# Fitting a nanobody to ArdR, side chain by side chain

How do you cover a surface that is both oily and charged? This site on ArdR, an antirestriction protein from Marinobacter, mixes tryptophans and cysteines with acidic, basic and amide side chains. A binder must bury nonpolar surface while compensating any polar groups it takes away from water.

The target sequence: MNDHTNCIRLAQAWRDDRPQLAGTGFVVVCNDQSCGWINMIRNPECWAPGCIAVGTNGDLWQAMGGNDYDGAARWERITHTTENDQ

The starting nanobody: QVQLVESGGGLVQAGGSLRLSCAASGYISGSRMMGWFRQAPGKEREGVAAMNIYTGDTLYADSVKGRFTISRDKGKNTVYLQMDSLKPEDTATYYCAAGGPGLDALEWMQWGQGTQVTVSS

Co-folded model of the target and the binder:
């Protein structure tokens, strides 16, 4: 099953009161807490490595590389290999 | 979650100065950015200044450039807002925040309780 179910749930809870953001942008979830919102994947250095940017329709990105001082080096899209079996 | 505690607000005459402080009580998780926002009664919360507390990069609203300066304690999760040449229009509740990369309040999700700044004419 999807290991990111809690991140998706938290992102949806944040969006539920904000119809102007429906279907756009990414909620950034860090250590099981919503921390911010970005309109597009950018500026990985503003986030600690390991944060998840939660978009719509299963679009998930993880802040990768870097360190706690410099922030993350890049965003990497999370892909699901089980979808390829179908 | 981070807990943000503002201090330094008060009443000051126009042309005067105030220095606001914001300390993270505990550890800022996730975000490298701290910033200051303000809200006057009946208005939307607007960004004033923001800083990446690790790189030192800063952003300012046009309305405060040259008058306000954001700074940090090196090695701590503490930021300051030096407010000079204050105007009655600067009267607002000032909030410390942690969150996203710009000055749009929607990008920011961790907020202090606010400190009142009142500038009398």
């Amino acid at each position: 099953m999807n290991d990111h179910t809690n991140c998706i749930r938290l992102a949806q809870a944040w969006r539920d009161d904000r119809p102007q953001l429906a279907g756009t942008g990414f909620v950034v979830v860090c250590n099981d807490q919503s921390c911010g919102w970005i309109n597009m994947i950018r500026n990985p250095e503003c986030w600690a490595p390991g944060c998840i940017a939660v978009g719509t329709n299963g679009d998930l990105w993880q802040a990768m590389g870097g360190n706690d001082y410099d922030g993350a080096a890049r965003w990497e899209r999370i892909t699901h290999t089980t979808e390829n079996d179908q | 979650q981070v807990q943000l505690v503002e201090s330094g607000g008060g009443l000051v005459q126009a042309g005067g100065s105030l220095r606001l402080s914001c300390a993270a009580s505990g550890y800022i998780s996730g975000s490298r950015m701290m910033g200051w926002f303000r809200q006057a009664p009946g208005k939307e919360r607007e960004g004033v200044a923001a800083m990446n507390i690790y790189t030192g990069d800063t952003l300012y609203a046009d309305s405060v450039k040259g008058r306000f300066t954001i700074s940090r304690d090196k090695g701590k999760n503490t930021v300051y807002l030096q407010m000079d040449s204050l105007k009655p229009e600067d009267t607002a509740t000032y909030y410390c925040a942690a969150g996203g990369p710009g000055l749009d309040a929607l990008e920011w999700m961790q907020w202090g309780q606010g400190t009142q700044v009142t500038v009398s004419s």

Every structure and binding outcome here is computed, not measured. Each variant is compared with the parent sequence, meaning the best design so far. Edits are always to the binder, whose binding loops are CDR1, CDR2 and CDR3. Numbering runs sequentially along each chain and follows no antibody scheme.

## L106F

Problem: Should I expect L106F to boost binding?

Solution: No, expect a decline. In CDR3, L106 rests against target L21. Phenylalanine is also hydrophobic, but leaves the binder without a reliable placement. Its broad, rigid ring may fit less well than leucine's branched tip.

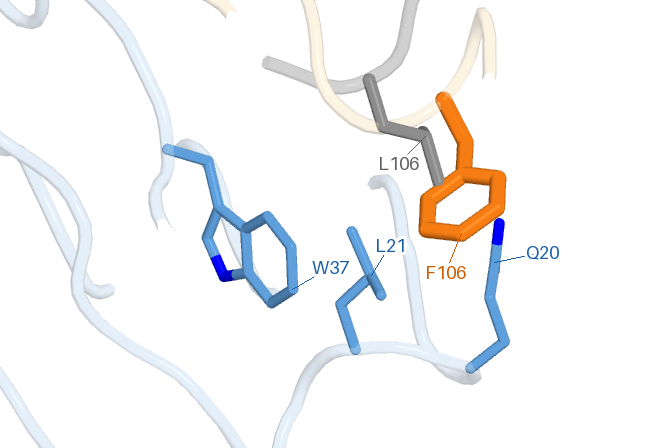
L106F near target Q20, L21 and W37, with the old side chain gray, the new one orange and target residues blue. Here and below, any dashes link polar atoms that lie close in one sampled model; the text follows the consensus of the predictions, so the two can differ.

## P101L

Problem: Say we engineer P101L into the binder. Gain, loss, or no real change in binding?

Solution: A predicted loss. P101 in CDR3 nestles against target I38, R42, N43 and C46. Leucine keeps these neighbors and reaches target W47. Other contacts appear, including a backbone hydrogen bond from binder G99 to target W37, while binder M109 loses its packing there. Proline's compact, loop-stiffening ring may matter more than extra reach.

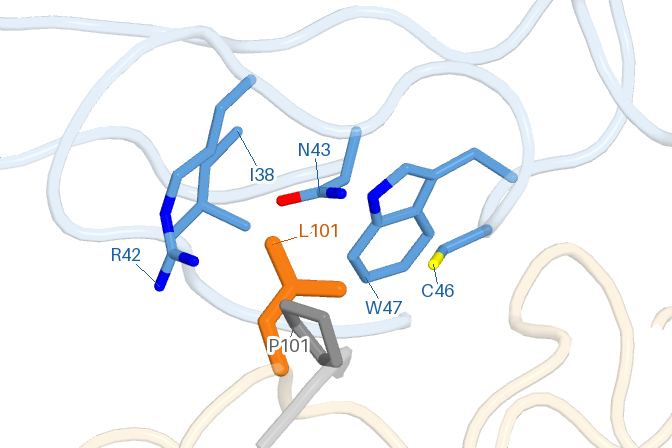
P101L among target I38, R42, N43, C46 and W47.

## R32W

Problem: Does R32W help or hurt?

Solution: It is predicted to hurt badly. R32 in CDR1 hydrogen-bonds to the target backbone at C46 and D68 and lies against target C46, W47, A48 and G71. With tryptophan, no dependable binding geometry emerges. A bulky ring probably cannot mimic arginine's flexible stem and charged tip.

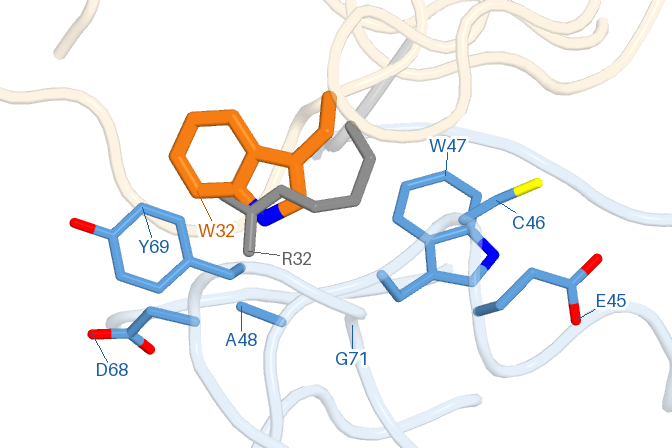
R32W laid onto the parent sequence's pose, near target C46, W47, A48, D68 and G71.

## E107Q

Problem: Does E107Q make the binder–target association less stable?

Solution: Yes, the modelled association weakens. E107 in CDR3 forms a salt bridge with target R42 and meets target W37 through packing and a backbone hydrogen bond. Glutamine is similar in shape but neutral, which suggests that the charge matters, although this variant's placement is uncertain.

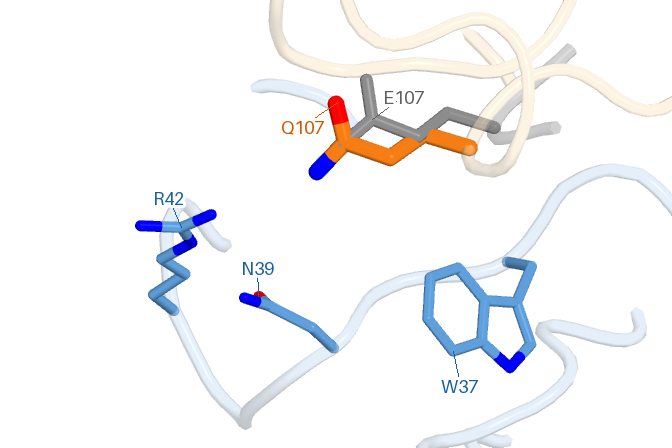
E107Q beside target W37, N39 and R42.

## E107R

Problem: Should I expect E107R to boost binding?

Solution: No, expect a steep decline. Arginine puts a positive charge where glutamate pairs with target R42. Repulsion is a plausible reason this fares worse than glutamine, but the complex is too uncertain to show it.

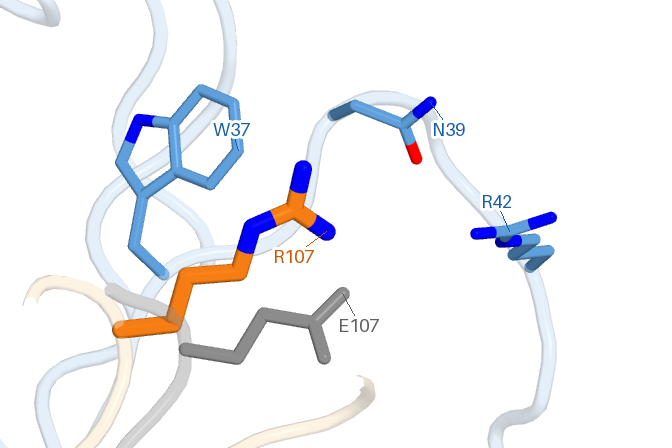
E107R beside target W37, N39 and R42.

## R32K/Y54R/G100K

Problem: Say we introduce R32K/Y54R/G100K. Gain, loss, or no real change?

Solution: A large predicted loss. Lysine shortens the side chain that reaches target D68, Y54R removes a CDR2 ring lying on target Y69, and G100K adds bulk and charge to CDR3 near target W47. The binder finds no convincing position, and no single edit can be blamed.

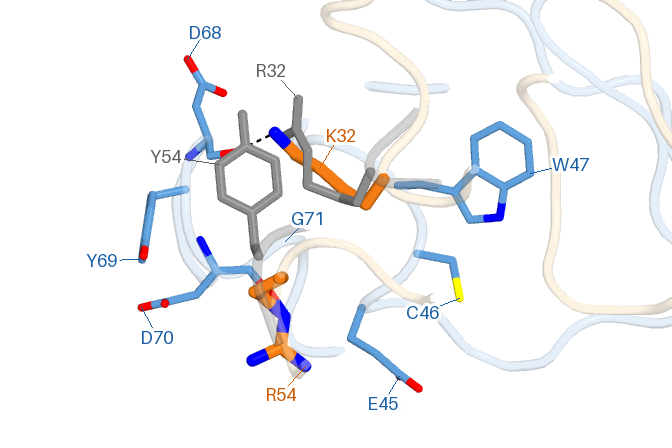
R32K and Y54R near target C46, W47, D68 and Y69.

## G30N

Problem: Does G30N help or hurt?

Solution: It hurts predicted binding. G30 in CDR1 makes a backbone-to-backbone hydrogen bond with target A48. The variant's contacts are unresolved, but that close approach may depend on glycine's small size or flexibility.

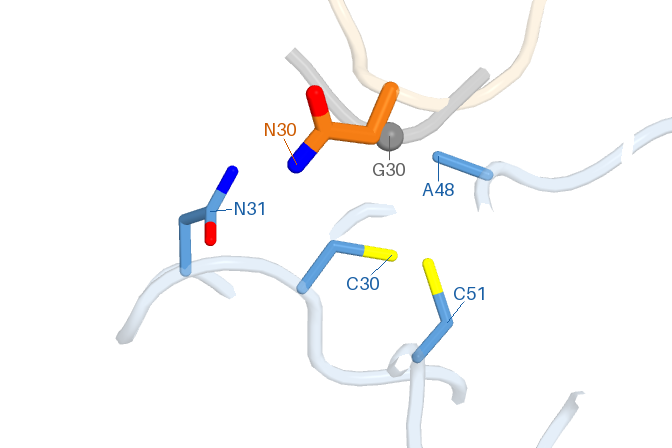
G30N near target C30, N31, A48 and C51.

## G100L

Problem: Does G100L make the association less stable?

Solution: Yes, it is predicted to be far less stable. G100 only grazes target W47, so lost contact explains little, and the variant has no trustworthy placement. Perhaps CDR3 needs glycine to turn, or lacks room for a large side chain.

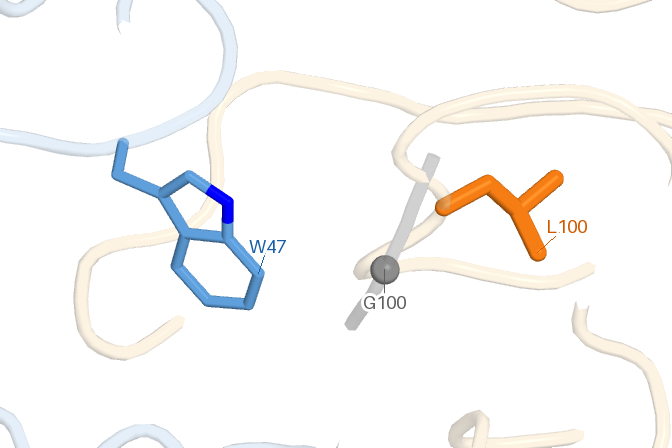
G100L beside target W47.

## N52K

Problem: Should I expect N52K to boost binding?

Solution: Yes, a boost is predicted. N52 in CDR2 hardly reaches target E45, whereas lysine lies against it and forms a salt bridge. Extra length and a complementary charge seem to suit this acidic spot. N52K joins the parent sequence.

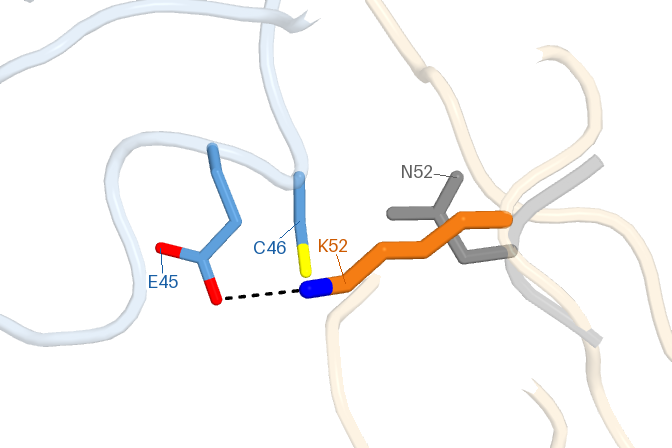
N52K beside target E45 and C46.

## S29N

Problem: Say we engineer S29N into the binder. Gain, loss, or no real change?

Solution: A predicted gain. In the current parent sequence, S29 in CDR1 only skims the target. Asparagine's longer amide side chain can both donate and accept hydrogen bonds. The new residue bonds to target N31, Q33 and the backbone of C30, against which it also packs.

Nearby, target D68 gains a hydrogen bond from binder Y27 and a salt bridge with binder R32, which gives up packing against target A48. S29N is carried forward.

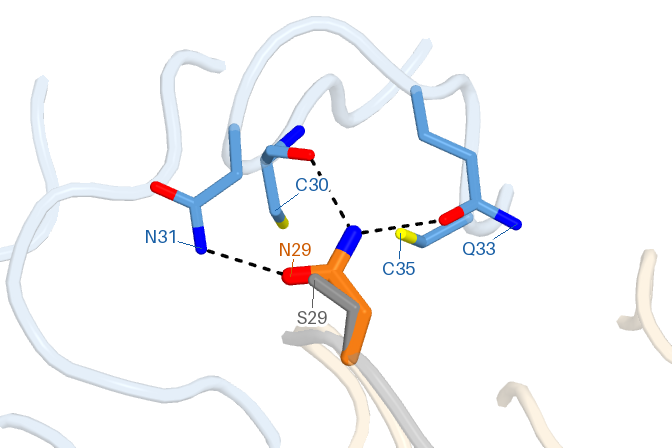
S29N among target C30, N31, Q33 and C35.

## E107Y

Problem: Does E107Y help or hurt?

Solution: It is expected to hurt considerably. Tyrosine lies along target W37, I38 and N39 and hydrogen-bonds to target R42, but glutamate's salt bridge and backbone hydrogen bond disappear. Binder Y27 and S31 lose contacts too. Every replacement tried here removes the negative charge, which added packing apparently cannot offset.

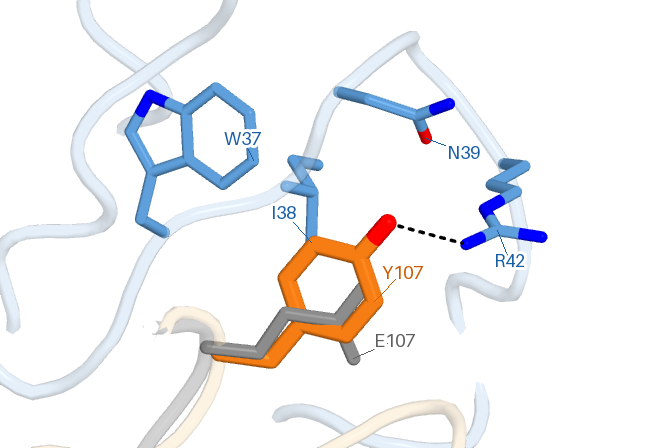
E107Y against target W37, I38, N39 and R42.

## M33L/Y54F/T55N

Problem: Does M33L/Y54F/T55N make the association less stable?

Solution: Yes, predicted stability falls sharply. Locally, little changes: L33 in CDR1 still meets target C46, F54 keeps target Y69 and adds a backbone hydrogen bond to it, and N55 loses a glancing touch on target D70.

Elsewhere, despite some new packing, binder R32 loses its salt bridge to target D68 and its contact with target W47, and binder K52 stops packing against target E45. These indirect losses may explain the drop, but the edits cannot be separated.

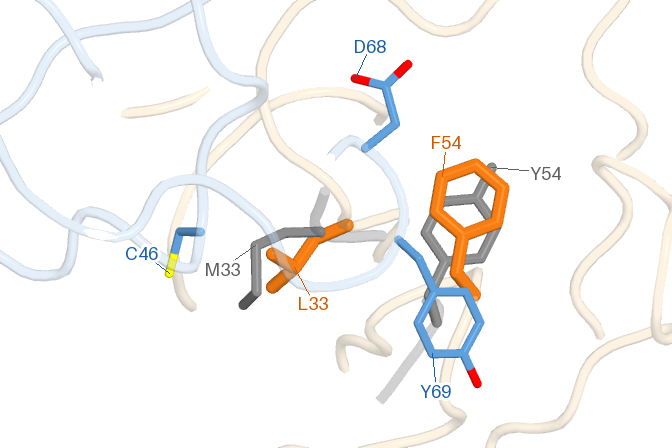
Y54F and M33L near target C46, D68 and Y69.

## Y54S/D57A/M109F

Problem: Should I expect Y54S/D57A/M109F to boost binding?

Solution: Yes, expect a boost. F109 in CDR3 covers the same target patch as methionine: W14, S34, C35, G36 and W37. An aromatic ring may suit those tryptophans better. In CDR2, S54 still touches target Y69, and position 57 has no lasting contact before or after.

Binder K52 also trades its salt bridge with target E45 for a hydrogen bond to the backbone of target D70. The credit belongs to the edits as a set, and all three enter the parent sequence.

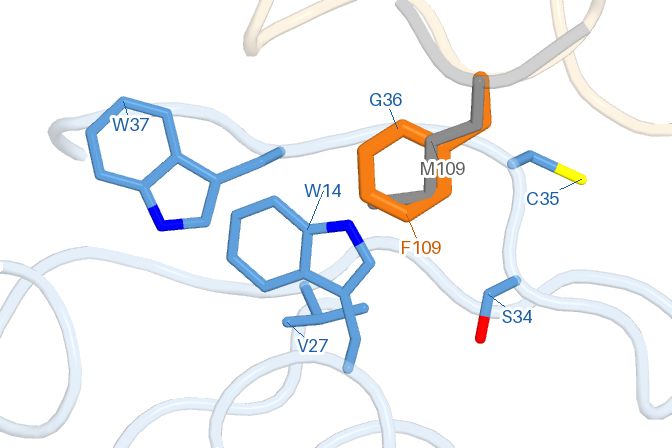
M109F among target W14, V27, S34, C35, G36 and W37.

## N29L/G100L/L106S

Problem: Say we introduce N29L/G100L/L106S. Gain, loss, or no real change?

Solution: A heavy predicted loss. N29L removes the hydrogen-bonding amide, and L106S shrinks a hydrophobic side chain that now touches target W14, L21 and W37. The variant cannot be placed reliably. G100L is damaging alone in an earlier parent sequence, so it might account for much of this.

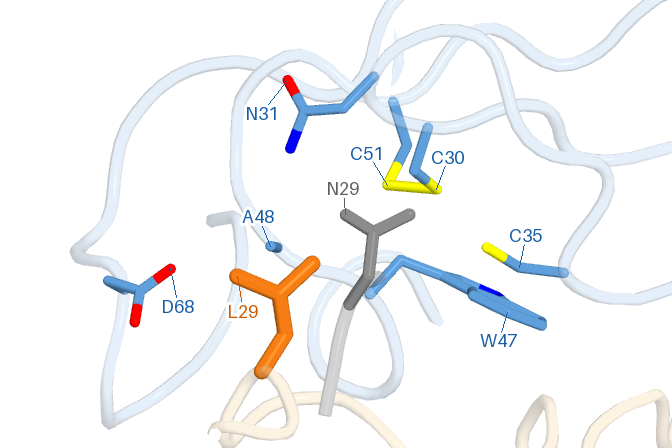
N29L laid onto the parent sequence's pose, near target C30, N31, C35 and A48.

## N29A/L106D/F109P

Problem: Does N29A/L106D/F109P help or hurt?

Solution: It severely hurts predicted binding. Alanine cannot make asparagine's side-chain hydrogen bonds, aspartate brings charge to an oily patch, and proline replaces the ring against target W14 and W37 while constraining the backbone. Any could contribute, and the variant offers no dependable structure to inspect.

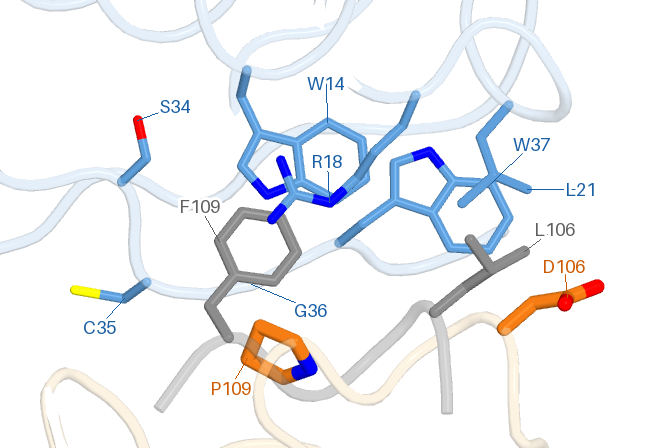
F109P and L106D near target W14, R18, L21 and W37.

## P101G

Problem: Does P101G make the association less stable?

Solution: Yes, the modelled association is much less stable. Glycine loses target I38 and R42 and merely brushes target N43 and C46, while binder S31 slips off target W47. Since the larger leucine also falls short, proline probably supplies both a fitting shape and useful rigidity.

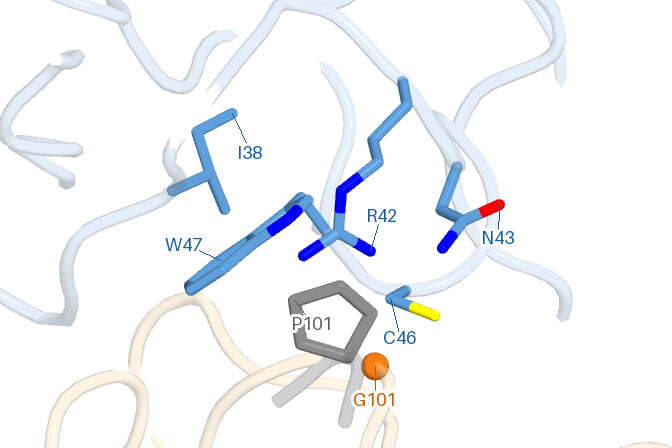
P101G among target I38, R42, N43, C46 and W47.

## K52R

Problem: Should I expect K52R to boost binding?

Solution: No, expect essentially no change. Like lysine, arginine lies against target E45 and hydrogen-bonds to the backbone of target D70. Either long, positive side chain seems adequate, and the parent sequence keeps lysine.

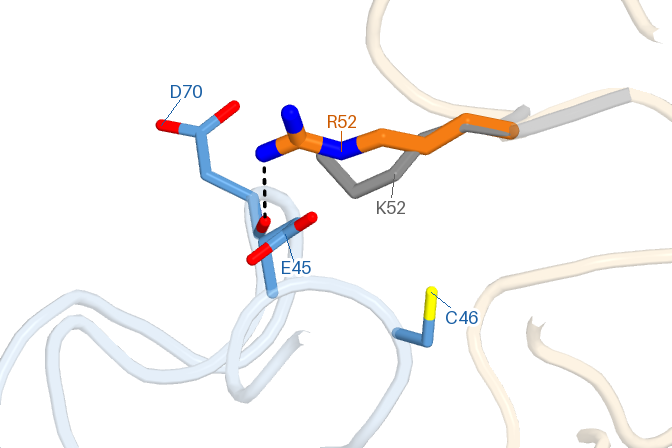
K52R near target E45, C46 and D70.

## N29H

Problem: Say we engineer N29H into the binder. Gain, loss, or no real change?

Solution: A large predicted loss. Histidine loses the hydrogen bonds to target C30, N31 and Q33, making only faint contact with target N31 and C35. Binder K52 also loses its bond to target D70. Polarity alone seems insufficient without the amide's size and geometry.

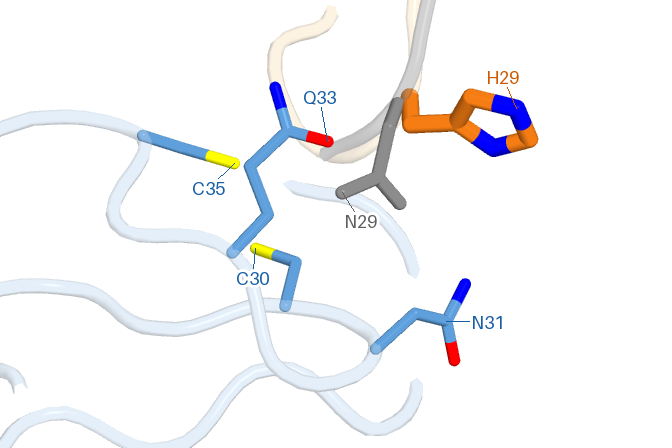
N29H among target C30, N31, Q33 and C35.

## What ArdR wants from a binder

The best design carries S29N/N52K/Y54S/D57A/M109F. It is predicted to bind far better than the starting nanobody, and its interface is modelled with confidence.

The final sequence: QVQLVESGGGLVQAGGSLRLSCAASGYINGSRMMGWFRQAPGKEREGVAAMKISTGATLYADSVKGRFTISRDKGKNTVYLQMDSLKPEDTATYYCAAGGPGLDALEWFQWGQGTQVTVSS

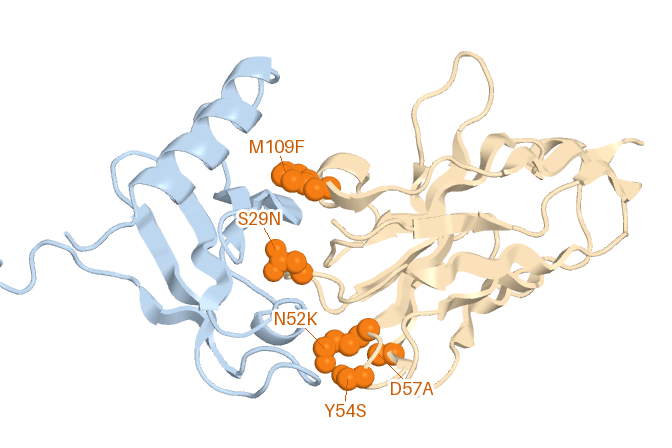
The final complex, with the target pale blue, the binder pale orange and side chains that differ from the start as orange spheres.

In CDR1, the predictions favor precise polar contacts: asparagine at 29 for target C30, N31 and Q33, glycine at 30 against target A48, and arginine at 32 spanning target C46, W47 and D68, with binder Y27 also engaging that aspartate. In CDR2, they favor lysine or arginine at 52 near target E45 and D70. Position 54 need not be aromatic, at least alongside D57A/M109F.

In CDR3, they favor glycine at 100, proline at 101 and a negative glutamate at 107 facing target R42. Leucine at 106 and a hydrophobic residue at 109, here phenylalanine, cover the patch around target W14 and W37.

The predictions argue against enlarging the glycines at 30 and 100, replacing the proline, swapping out the amide at 29, or removing the charge at 32 or 107. They also caution against bulk for its own sake, since a side chain can touch more of ArdR and still lower predicted binding.